Interviewer: The starting design is a nanobody against a gammaproteobacterial protein with an antitoxin Xre/MbcA/ParS-like toxin-binding domain.

Target: MEIEMAISDTPPEHIVQSALLQNKAESAVGLKIACRIIQQWGASADQIEQILNLPYDLCQEAIEMAEVSLQPDQLHRIALVLDIHASLRSLFMNPDNVKGFITMQNYNAFFAGQTPLELLASGDMDELIRLKEHLSGLLIS

Nanobody: QVQLQESGGGLVQAGGSLRLSCAVSGIVGGIKRIYWYRQAPGKQRELVAIIYSNGILLYADSAKGRFTISRDNTKNTVYLQMDNLKPEDTAVYYCNAVRGDTQYWGQGTQVTVSS

Folding the sequences together gives this model.
């Protein structure tokens, strides 16, 4: 997948932001892919807006666009979504199990009975970072 | 009520530049996004660029690398800077604003690019 090559598991935030800001076409691709991933997770329009901090209409408008200029916050959220998805695909060889995981209530202390999707849709950047780091830890163990 | 007035069109030679303006008046609060469209004779209207209220910019393939959308909030005006113009850019250019569920259109400004 092109998106996995554009975003590494551990890039510093300023490196990801600089690369996406220097290439508006790659930002448009990243946005389209991030929107598609979150939709495939089963997110509602409101949840997509909270995860990416942007209007849902923009995901639809971007489908036919060649370039997009995003703010650093959106670029970082897109990078986190792509990294989380890549981690989930590494953890679950069967793609169907990614959606199963993301939508199922999880009583592990980290999730505290929430679904991973509910945790992501809080709108809080720290929650995206925490989940990304949590999944990275699972891959190492 | 939102009113839109385009200006800045005209005749220009290929390779030249123009800056279009879309002056927005009336009840301007709550405008979610503003579009630039164009329509050449005998063709369907096509989207060129979008600016969202939060500053996000989107460009169609036809505008890639040549057009820039921007705004001046002190003048309630959105601009389309068009560089390296080509004869195929000849069209009437329209701005469109979205406020709530309602779209508002200007009357358009003619851009003609000669070879």
């Amino acid at each position: 997948m092109e998106i996995e090559m554009a975003i590494s598991d551990t890039p510093p935030e300023h490196i990801v932001q600089s690369a996406l800001l220097q290439n508006k076409a790659e930002s448009a691709v990243g946005l389209k892919i991030a929107c598609r991933i979150i939709q495939q997770w089963g997110a509602s329009a409101d949840q997509i807006e909270q995860i990416l901090n942007l209007p849902y209409d923009l995901c639809q408008e971007a489908i036919e666009m060649a370039e997009v200029s995003l703010q650093p916050d959106q670029l970082h959220r897109i990078a986190l979504v792509l990294d989380i998805h890549a981690s989930l695909r590494s953890l679950f060889m069967n793609p169907d199990n990614v959606k199963g995981f993301i939508t199922m209530q999880n009583y592990n202390a980290f999730f505290a009975g929430q679904t991973p999707l509910e945790l992501l849709a809080s709108g809080d950047m720290d929650e995206l970072i925490r989940l990304k780091e949590h999944l990275s830890g699972l891959l190492i163990s | 009520q939102v009113q839109l007035q385009e200006s800045g069109g005209g005749l220009v030679q290929a390779g030249g530049s123009l800056r279009l303006s879309c002056a927005v008046s009336g009840i301007v609060g709550g405008i979610k996004r503003i579009y630039w469209y164009r329509q050449a004779p005998g063709k369907q209207r096509e989207l060129v660029a979008i600016i969202y209220s939060n500053g996000i910019l989107l460009y169609a393939d036809s505008a890639k690398g040549r057009f820039t959308i921007s705004r001046d909030n002190t003048k309630n005006t959105v601009y389309l800077q068009m560089d390296n113009l080509k004869p195929e850019d000849t069209a009437v250019y329209y701005c469109n604003a979205v406020r709530g569920d309602t779209q508002y259109w200007g009357q358009g400004t003619q851009v003609t690019v000669s070879s």

How does it sit?

Designer: All structures and binding effects here come from computed models, not measurements. Numbering is sequential along each chain, with no antibody scheme.

In the nanobody's CDR1, Arg33 forms a salt bridge with target Asp57, and Tyr35 hydrogen-bonds to target Glu61. CDR2 lies against that helix and pairs its backbone with the target strand from Ala66 to Ser69. Binder Leu58 nestles between helix and strand.

Interviewer: The first round puts threonine in place of binder Ile56, lysine in place of Leu57 and glycine in place of Asp101. Ile56 touches target Leu58 and Leu70, Leu57 touches target Ser69, and Asp101 has no steady partner. Does the nanobody bind more or less avidly?

Designer: Far less avidly, the prediction suggests. No reliable pose emerges, and the three effects can't be separated.

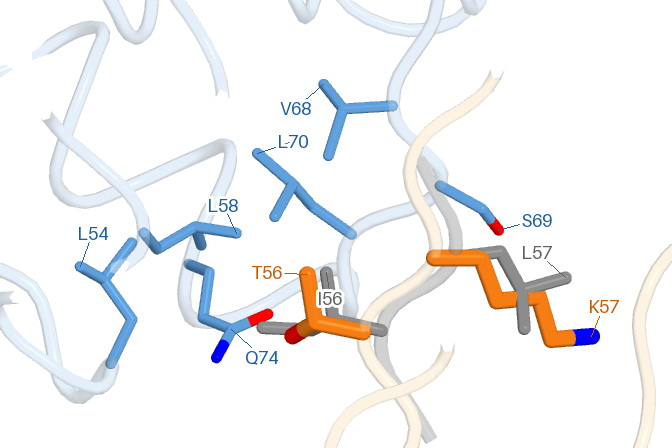
Threonine and lysine replace binder Ile56 and Leu57 near target Leu58, Ser69 and Leu70, with old side chains gray, new ones orange and target residues blue. In every panel, a dashed line is a polar contact in that particular model; the text goes by what most predictions agree on, which may be fewer bonds.

Interviewer: Binder Leu58 contacts target Leu58, Glu61, Ala62, Met65 and Val68. Is arginine there an improvement over the parent sequence, the best design so far?

Designer: No, it's a large predicted step backward, with no convincing complex. This mostly nonpolar patch probably can't accommodate a long, charged side chain.

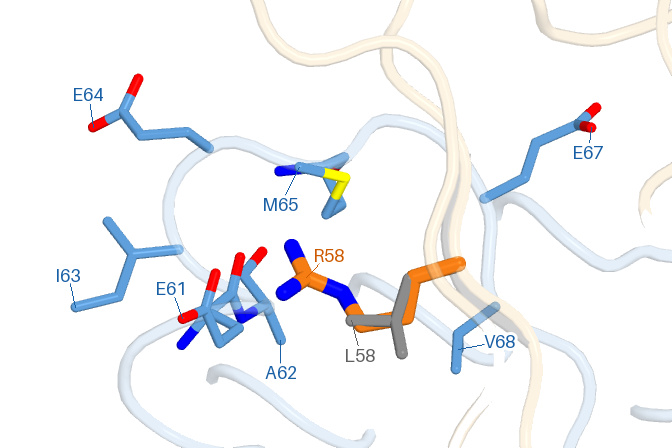
Arginine in place of binder Leu58, overlaid on the parent pose near target Glu61, Met65 and Val68.

Interviewer: Binder Gly55 only grazes target Ser69 and Gln71. Does leucine in its place strengthen binding?

Designer: No, predicted binding gets weaker. Leucine is just as loosely engaged, while binder Arg33 and Tyr52 gain polar bonds to target Glu61. The contacts don't explain the loss.

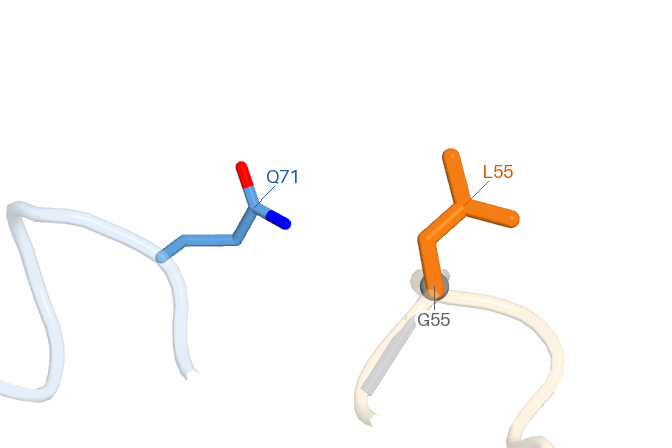
Leucine in place of binder Gly55, beside target Gln71.

Interviewer: Binder Tyr52 rests on target Pro55 and Leu58 and hydrogen-bonds to the latter's backbone. Does lysine there compromise recognition?

Designer: Yes, severely, in the model. The nanobody has no clear placement, perhaps because a flexible, charged chain can't replace the ring's broad surface.

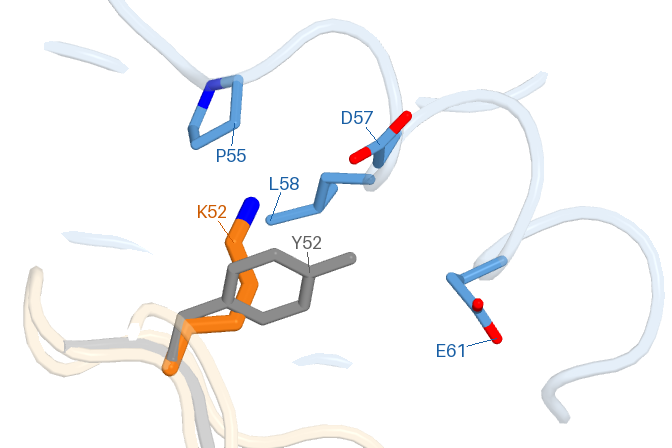
Lysine in place of binder Tyr52, overlaid on the parent pose near target Pro55, Asp57 and Leu58.

Interviewer: Binder Leu57 lies against target Ser69, and their backbones share a hydrogen bond. Does phenylalanine in its place sacrifice binding strength?

Designer: Yes, predicted strength drops. Both interactions survive, and binder Ile50 even reaches target Met65, so the cause is unclear.

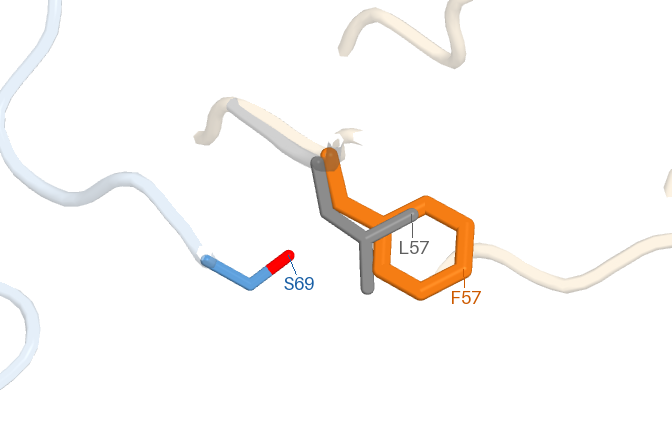
Phenylalanine in place of binder Leu57, beside target Ser69.

Interviewer: Next come isoleucine in place of binder Tyr35, leucine in place of Tyr52 and proline in place of Tyr59. On the target, the first tyrosine meets Glu61, the second Pro55 and Leu58, and the third the backbone of Ala66 and Glu67. Is binding more or less avid?

Designer: Much less avid, as computed, with no dependable pose. Proline lacks the backbone NH used in strand pairing, which may contribute, but no substitution is isolated.

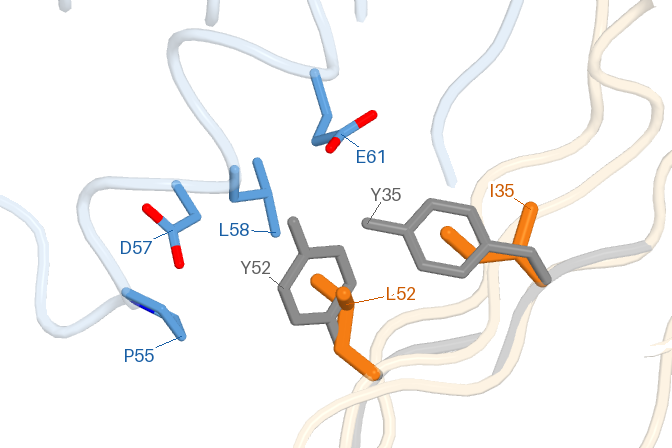
Leucine and isoleucine replace binder Tyr52 and Tyr35, overlaid on the parent pose near target Pro55, Leu58 and Glu61.

Interviewer: Is serine in place of binder Arg33, the salt-bridge partner of target Asp57, an improvement?

Designer: No, the prediction is far worse. Serine makes no lasting contact, although binder Ile50 gains one with target Met65. Engaging this acidic patch probably takes length and positive charge.

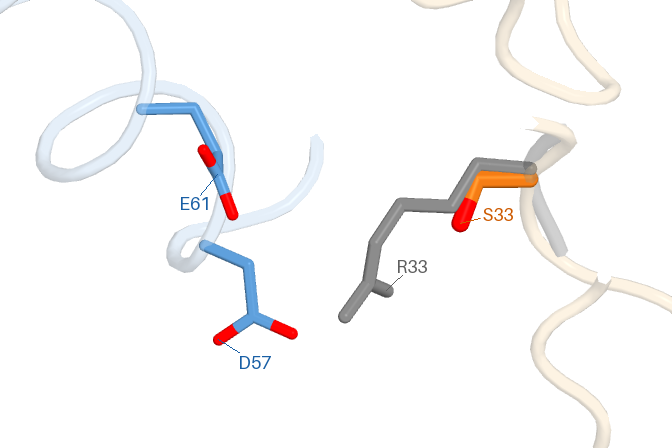
Serine in place of binder Arg33, near target Asp57 and Glu61.

Interviewer: Now the binder has valine in place of Ile56, isoleucine in place of Leu57 and valine in place of Leu58. That stretch covers the target's Leu58, Met65, Ser69 and Leu70, among others. Does this strengthen binding?

Designer: No, modelled binding is far weaker, and the placement is uncertain. All three stay hydrophobic, so shape seems to matter somewhere in this stretch.

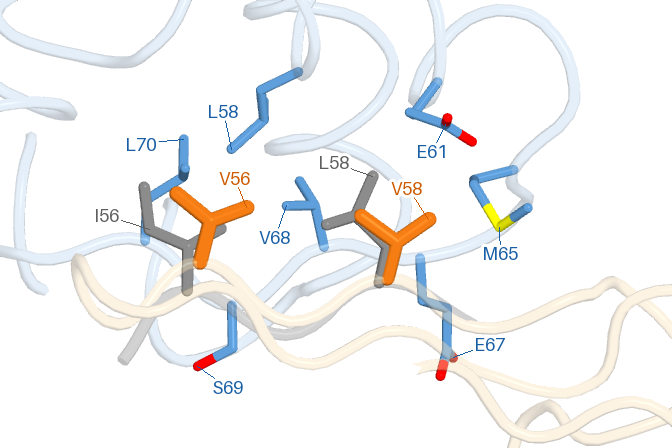
Valines replace binder Ile56 and Leu58, overlaid on the parent pose near target Leu58, Met65 and Leu70.

Interviewer: Does isoleucine alone in place of binder Leu57, against target Ser69, compromise recognition?

Designer: Yes, predicted recognition suffers, though less than with all three. The backbone hydrogen bond stays and the packing against Ser69 goes, but that needn't be the cause, since phenylalanine keeps it and also fares worse.

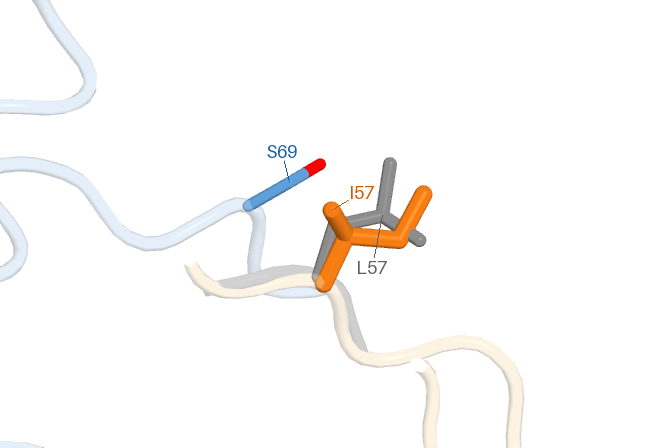
Isoleucine in place of binder Leu57, beside target Ser69.

Interviewer: Binder Tyr35 leans on target Glu61 and hydrogen-bonds to it. Does arginine in its place sacrifice strength?

Designer: No, predicted strength improves, and this becomes the parent sequence. Binder Arg35 and Arg33 both form salt bridges with target Glu61. Binder Ile50 picks up target Met65, while binder Leu58 loses touch with Glu61. A second positive charge probably suits the acidic helix face better than a neutral hydroxyl does.

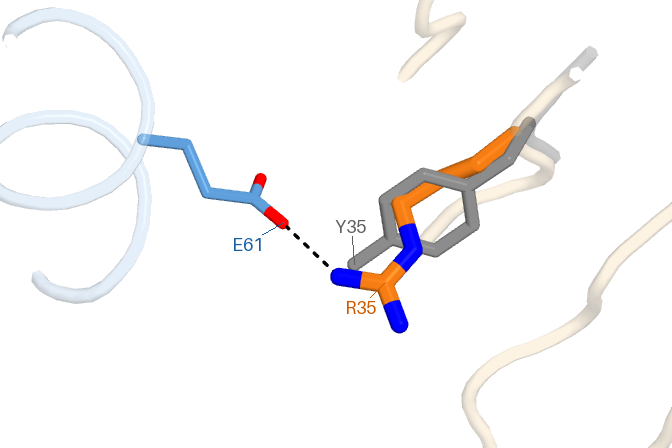
Arginine in place of binder Tyr35, beside target Glu61.

Interviewer: With glycine in place of binder Ile56, which sits against target Leu58 and Leu70, does the nanobody bind more or less avidly?

Designer: More avidly, the model suggests, so glycine joins Arg35 in the parent sequence. It merely brushes the target. Binder Leu58 regains target Glu61 but loses Val68, and binder Ile50 loses target Met65. Those shifts don't explain the gain, though glycine may let the loop relax.

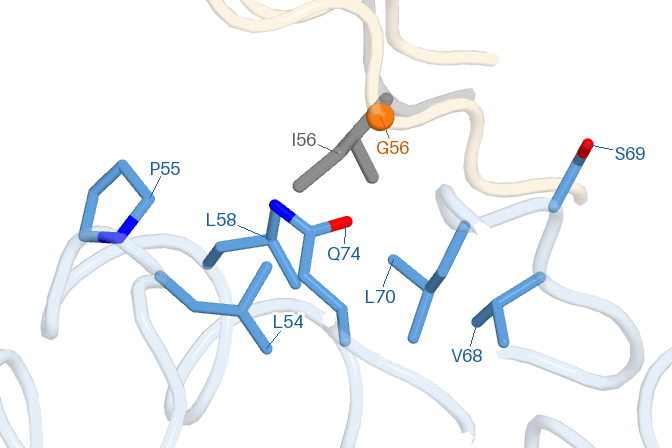
Glycine in place of binder Ile56, near target Leu58, Ser69 and Leu70.

Interviewer: The next round has serine in place of binder Lys32, methionine in place of Leu57 and tryptophan in place of Tyr59. Lys32 has no stable contact, Leu57 pairs with target Ser69, and Tyr59 with target Ala66 and Glu67. Is this an improvement?

Designer: Yes, a predicted improvement, and all three carry forward. Ser32 stays unengaged, and Met57 keeps leucine's contacts. Trp59 retains the backbone bonds and spreads over target Lys24, Val68 and Ser69 as well as Glu67. Binder Ile50 and Leu58 recover target Met65 and Val68, respectively. The larger ring may help, but the credit belongs to the set.

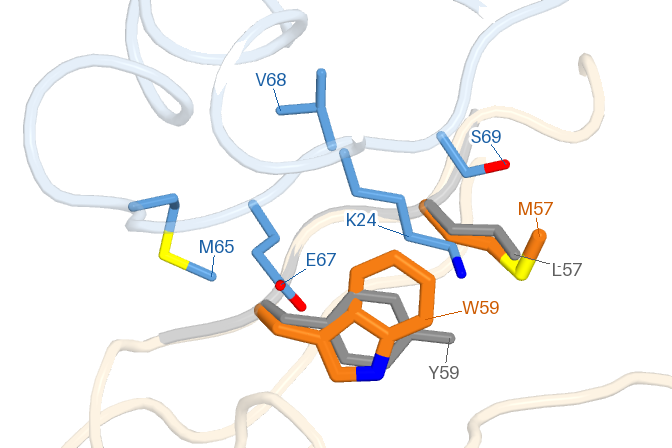
Tryptophan and methionine replace binder Tyr59 and Leu57 near target Lys24, Glu67, Val68 and Ser69.

Interviewer: Does asparagine in place of binder Leu58, amid target Leu58, Ala62, Met65 and Val68, strengthen binding?

Designer: No, expected binding is much weaker, with no credible pose. Asparagine is close to leucine in size, so its polarity is the likely problem.

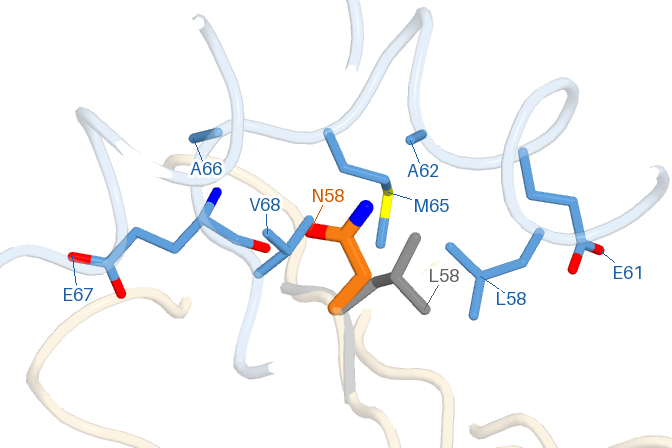
Asparagine in place of binder Leu58, overlaid on the parent pose near target Ala62, Met65 and Val68.

Interviewer: Does lysine in place of binder Met57, which lies along target Ser69, compromise recognition?

Designer: No, predicted recognition is about the same, and the parent sequence keeps methionine. Lysine gives up the packing but holds the backbone hydrogen bond, suggesting that this packing is dispensable.

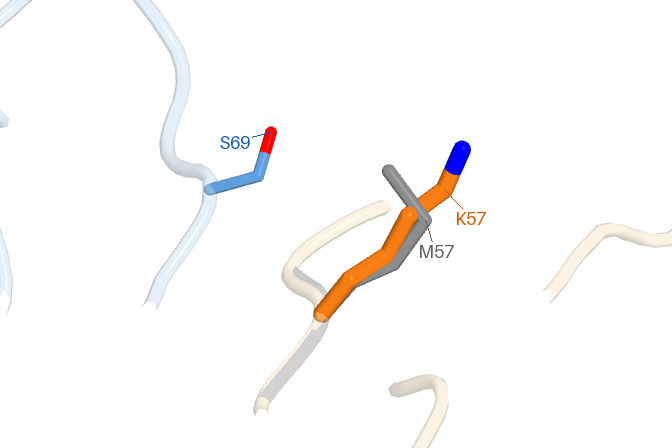
Lysine in place of binder Met57, beside target Ser69.

Interviewer: Binder Tyr52 covers target Pro55 and Leu58, and now hydrogen-bonds to the target's Glu61 and its backbone at Asp57 and Leu58. Does arginine there sacrifice strength?

Designer: Yes, a great deal of predicted strength. Arg52 forms salt bridges with target Asp57 and Glu61 and still touches target Leu58, but the Pro55 contact and backbone bonds go. Binder Arg35 loses its bridge, and Arg33 its packing against Asp57. As with lysine, losing the ring probably hurts, and the arginines may also compete.

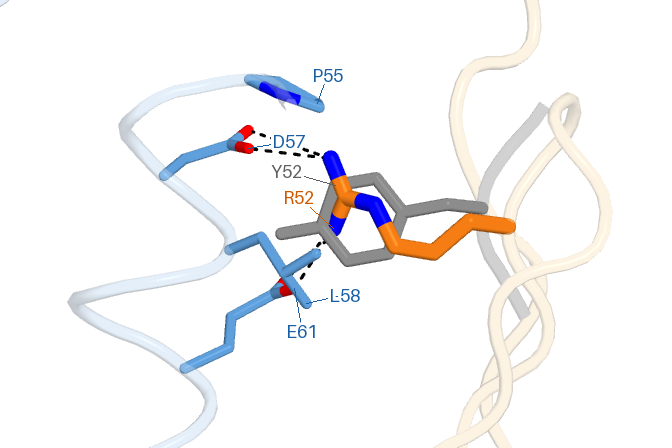
Arginine in place of binder Tyr52, near target Pro55, Asp57, Leu58 and Glu61.

Interviewer: Take histidines in place of binder Arg33 and Met57, with arginine in place of Trp59. Arg33 bridges target Asp57 and Glu61, and the other two line the target strand. Is binding more or less avid?

Designer: Far less avid, by prediction, and no settled arrangement appears. Both the charge pairing and the strand packing may suffer, in unknown shares.

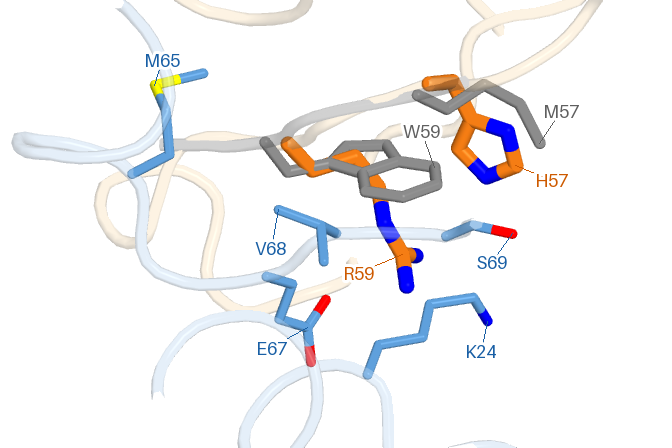
Arginine and histidine replace binder Trp59 and Met57, overlaid on the parent pose near target Lys24, Glu67 and Ser69.

Interviewer: Consider isoleucine in place of binder Arg33, lysine in place of Arg35 and aspartate in place of Asn54. The arginines hold the target's acidic pair, while Asn54 skims target Pro55 and its surroundings. Is that an improvement?

Designer: No, it's a long step backward in the model, without a trustworthy pose. Removing a positive charge and adding a negative one plausibly suits this acidic surface poorly.

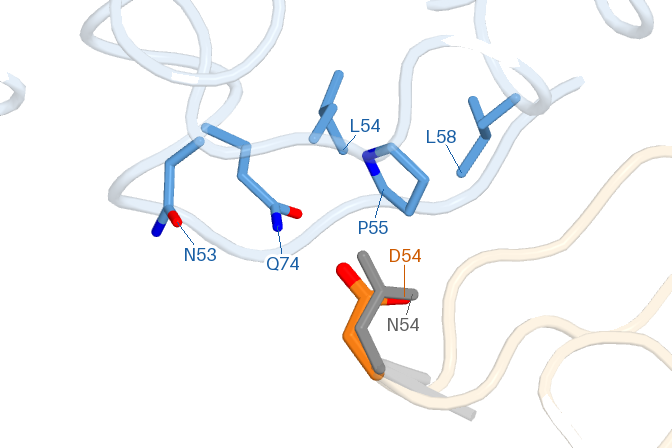
Aspartate in place of binder Asn54, overlaid on the parent pose near target Asn53, Pro55 and Gln74.

Interviewer: What about tyrosine in place of binder Arg33, isoleucine in place of Tyr52 and tryptophan in place of Leu58? Those residues meet the target's acidic pair, its Pro55 and its patch around Met65, respectively. Does this strengthen binding?

Designer: No, computed binding gets much weaker, and the complex is poorly defined. Each position has been sensitive on its own, so any could contribute.

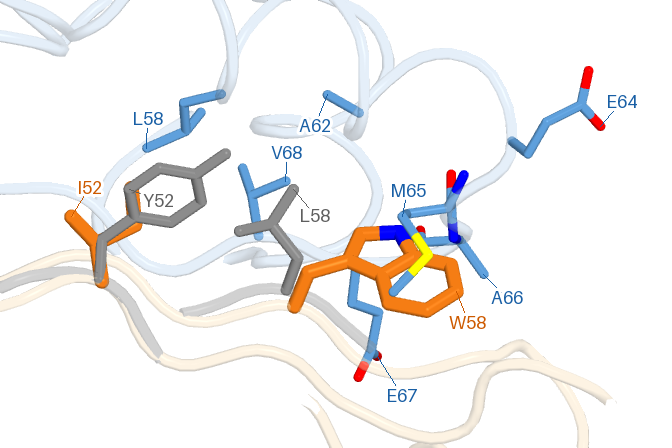
Tryptophan and isoleucine replace binder Leu58 and Tyr52, overlaid on the parent pose near target Leu58, Met65 and Val68.

Interviewer: Which design comes out best?

Designer: The one carrying Ser32, Arg35, Gly56, Met57 and Trp59, which is predicted to bind far better than the start, with a confidently modelled interface.

Its sequence: QVQLQESGGGLVQAGGSLRLSCAVSGIVGGISRIRWYRQAPGKQRELVAIIYSNGGMLWADSAKGRFTISRDNTKNTVYLQMDNLKPEDTAVYYCNAVRGDTQYWGQGTQVTVSS

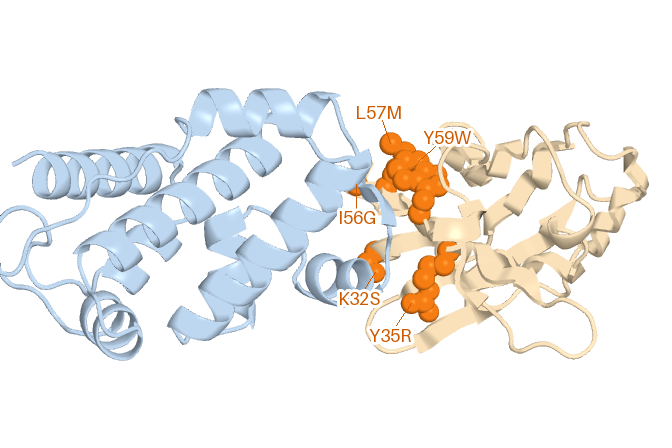
The whole final complex, with the target pale blue, the binder pale orange and side chains that differ from the start as orange spheres.

Interviewer: What does this target want from a binder?

Designer: The predictions favor arginines at binder positions 33 and 35, facing target Asp57 and Glu61. They favor tyrosine at 52, for both ring packing and hydrogen bonds, and leucine at 58, in the nonpolar patch around target Met65 and Val68.

Binder positions 57 and 59 pair their backbones with the target strand. Methionine and lysine do about equally well at 57, while tryptophan at 59 offers broad contact, though its benefit is never isolated. Glycine is preferred to isoleucine at 56.

On the binder, the predictions argue against shortening Arg33 to serine, trading Tyr52 for a positive charge, or putting a polar or charged side chain at 58. Leucine at 55 and phenylalanine or isoleucine at 57 carry smaller costs. Added charge seems to pay when it complements the existing salt bridges and leaves the central packing largely intact.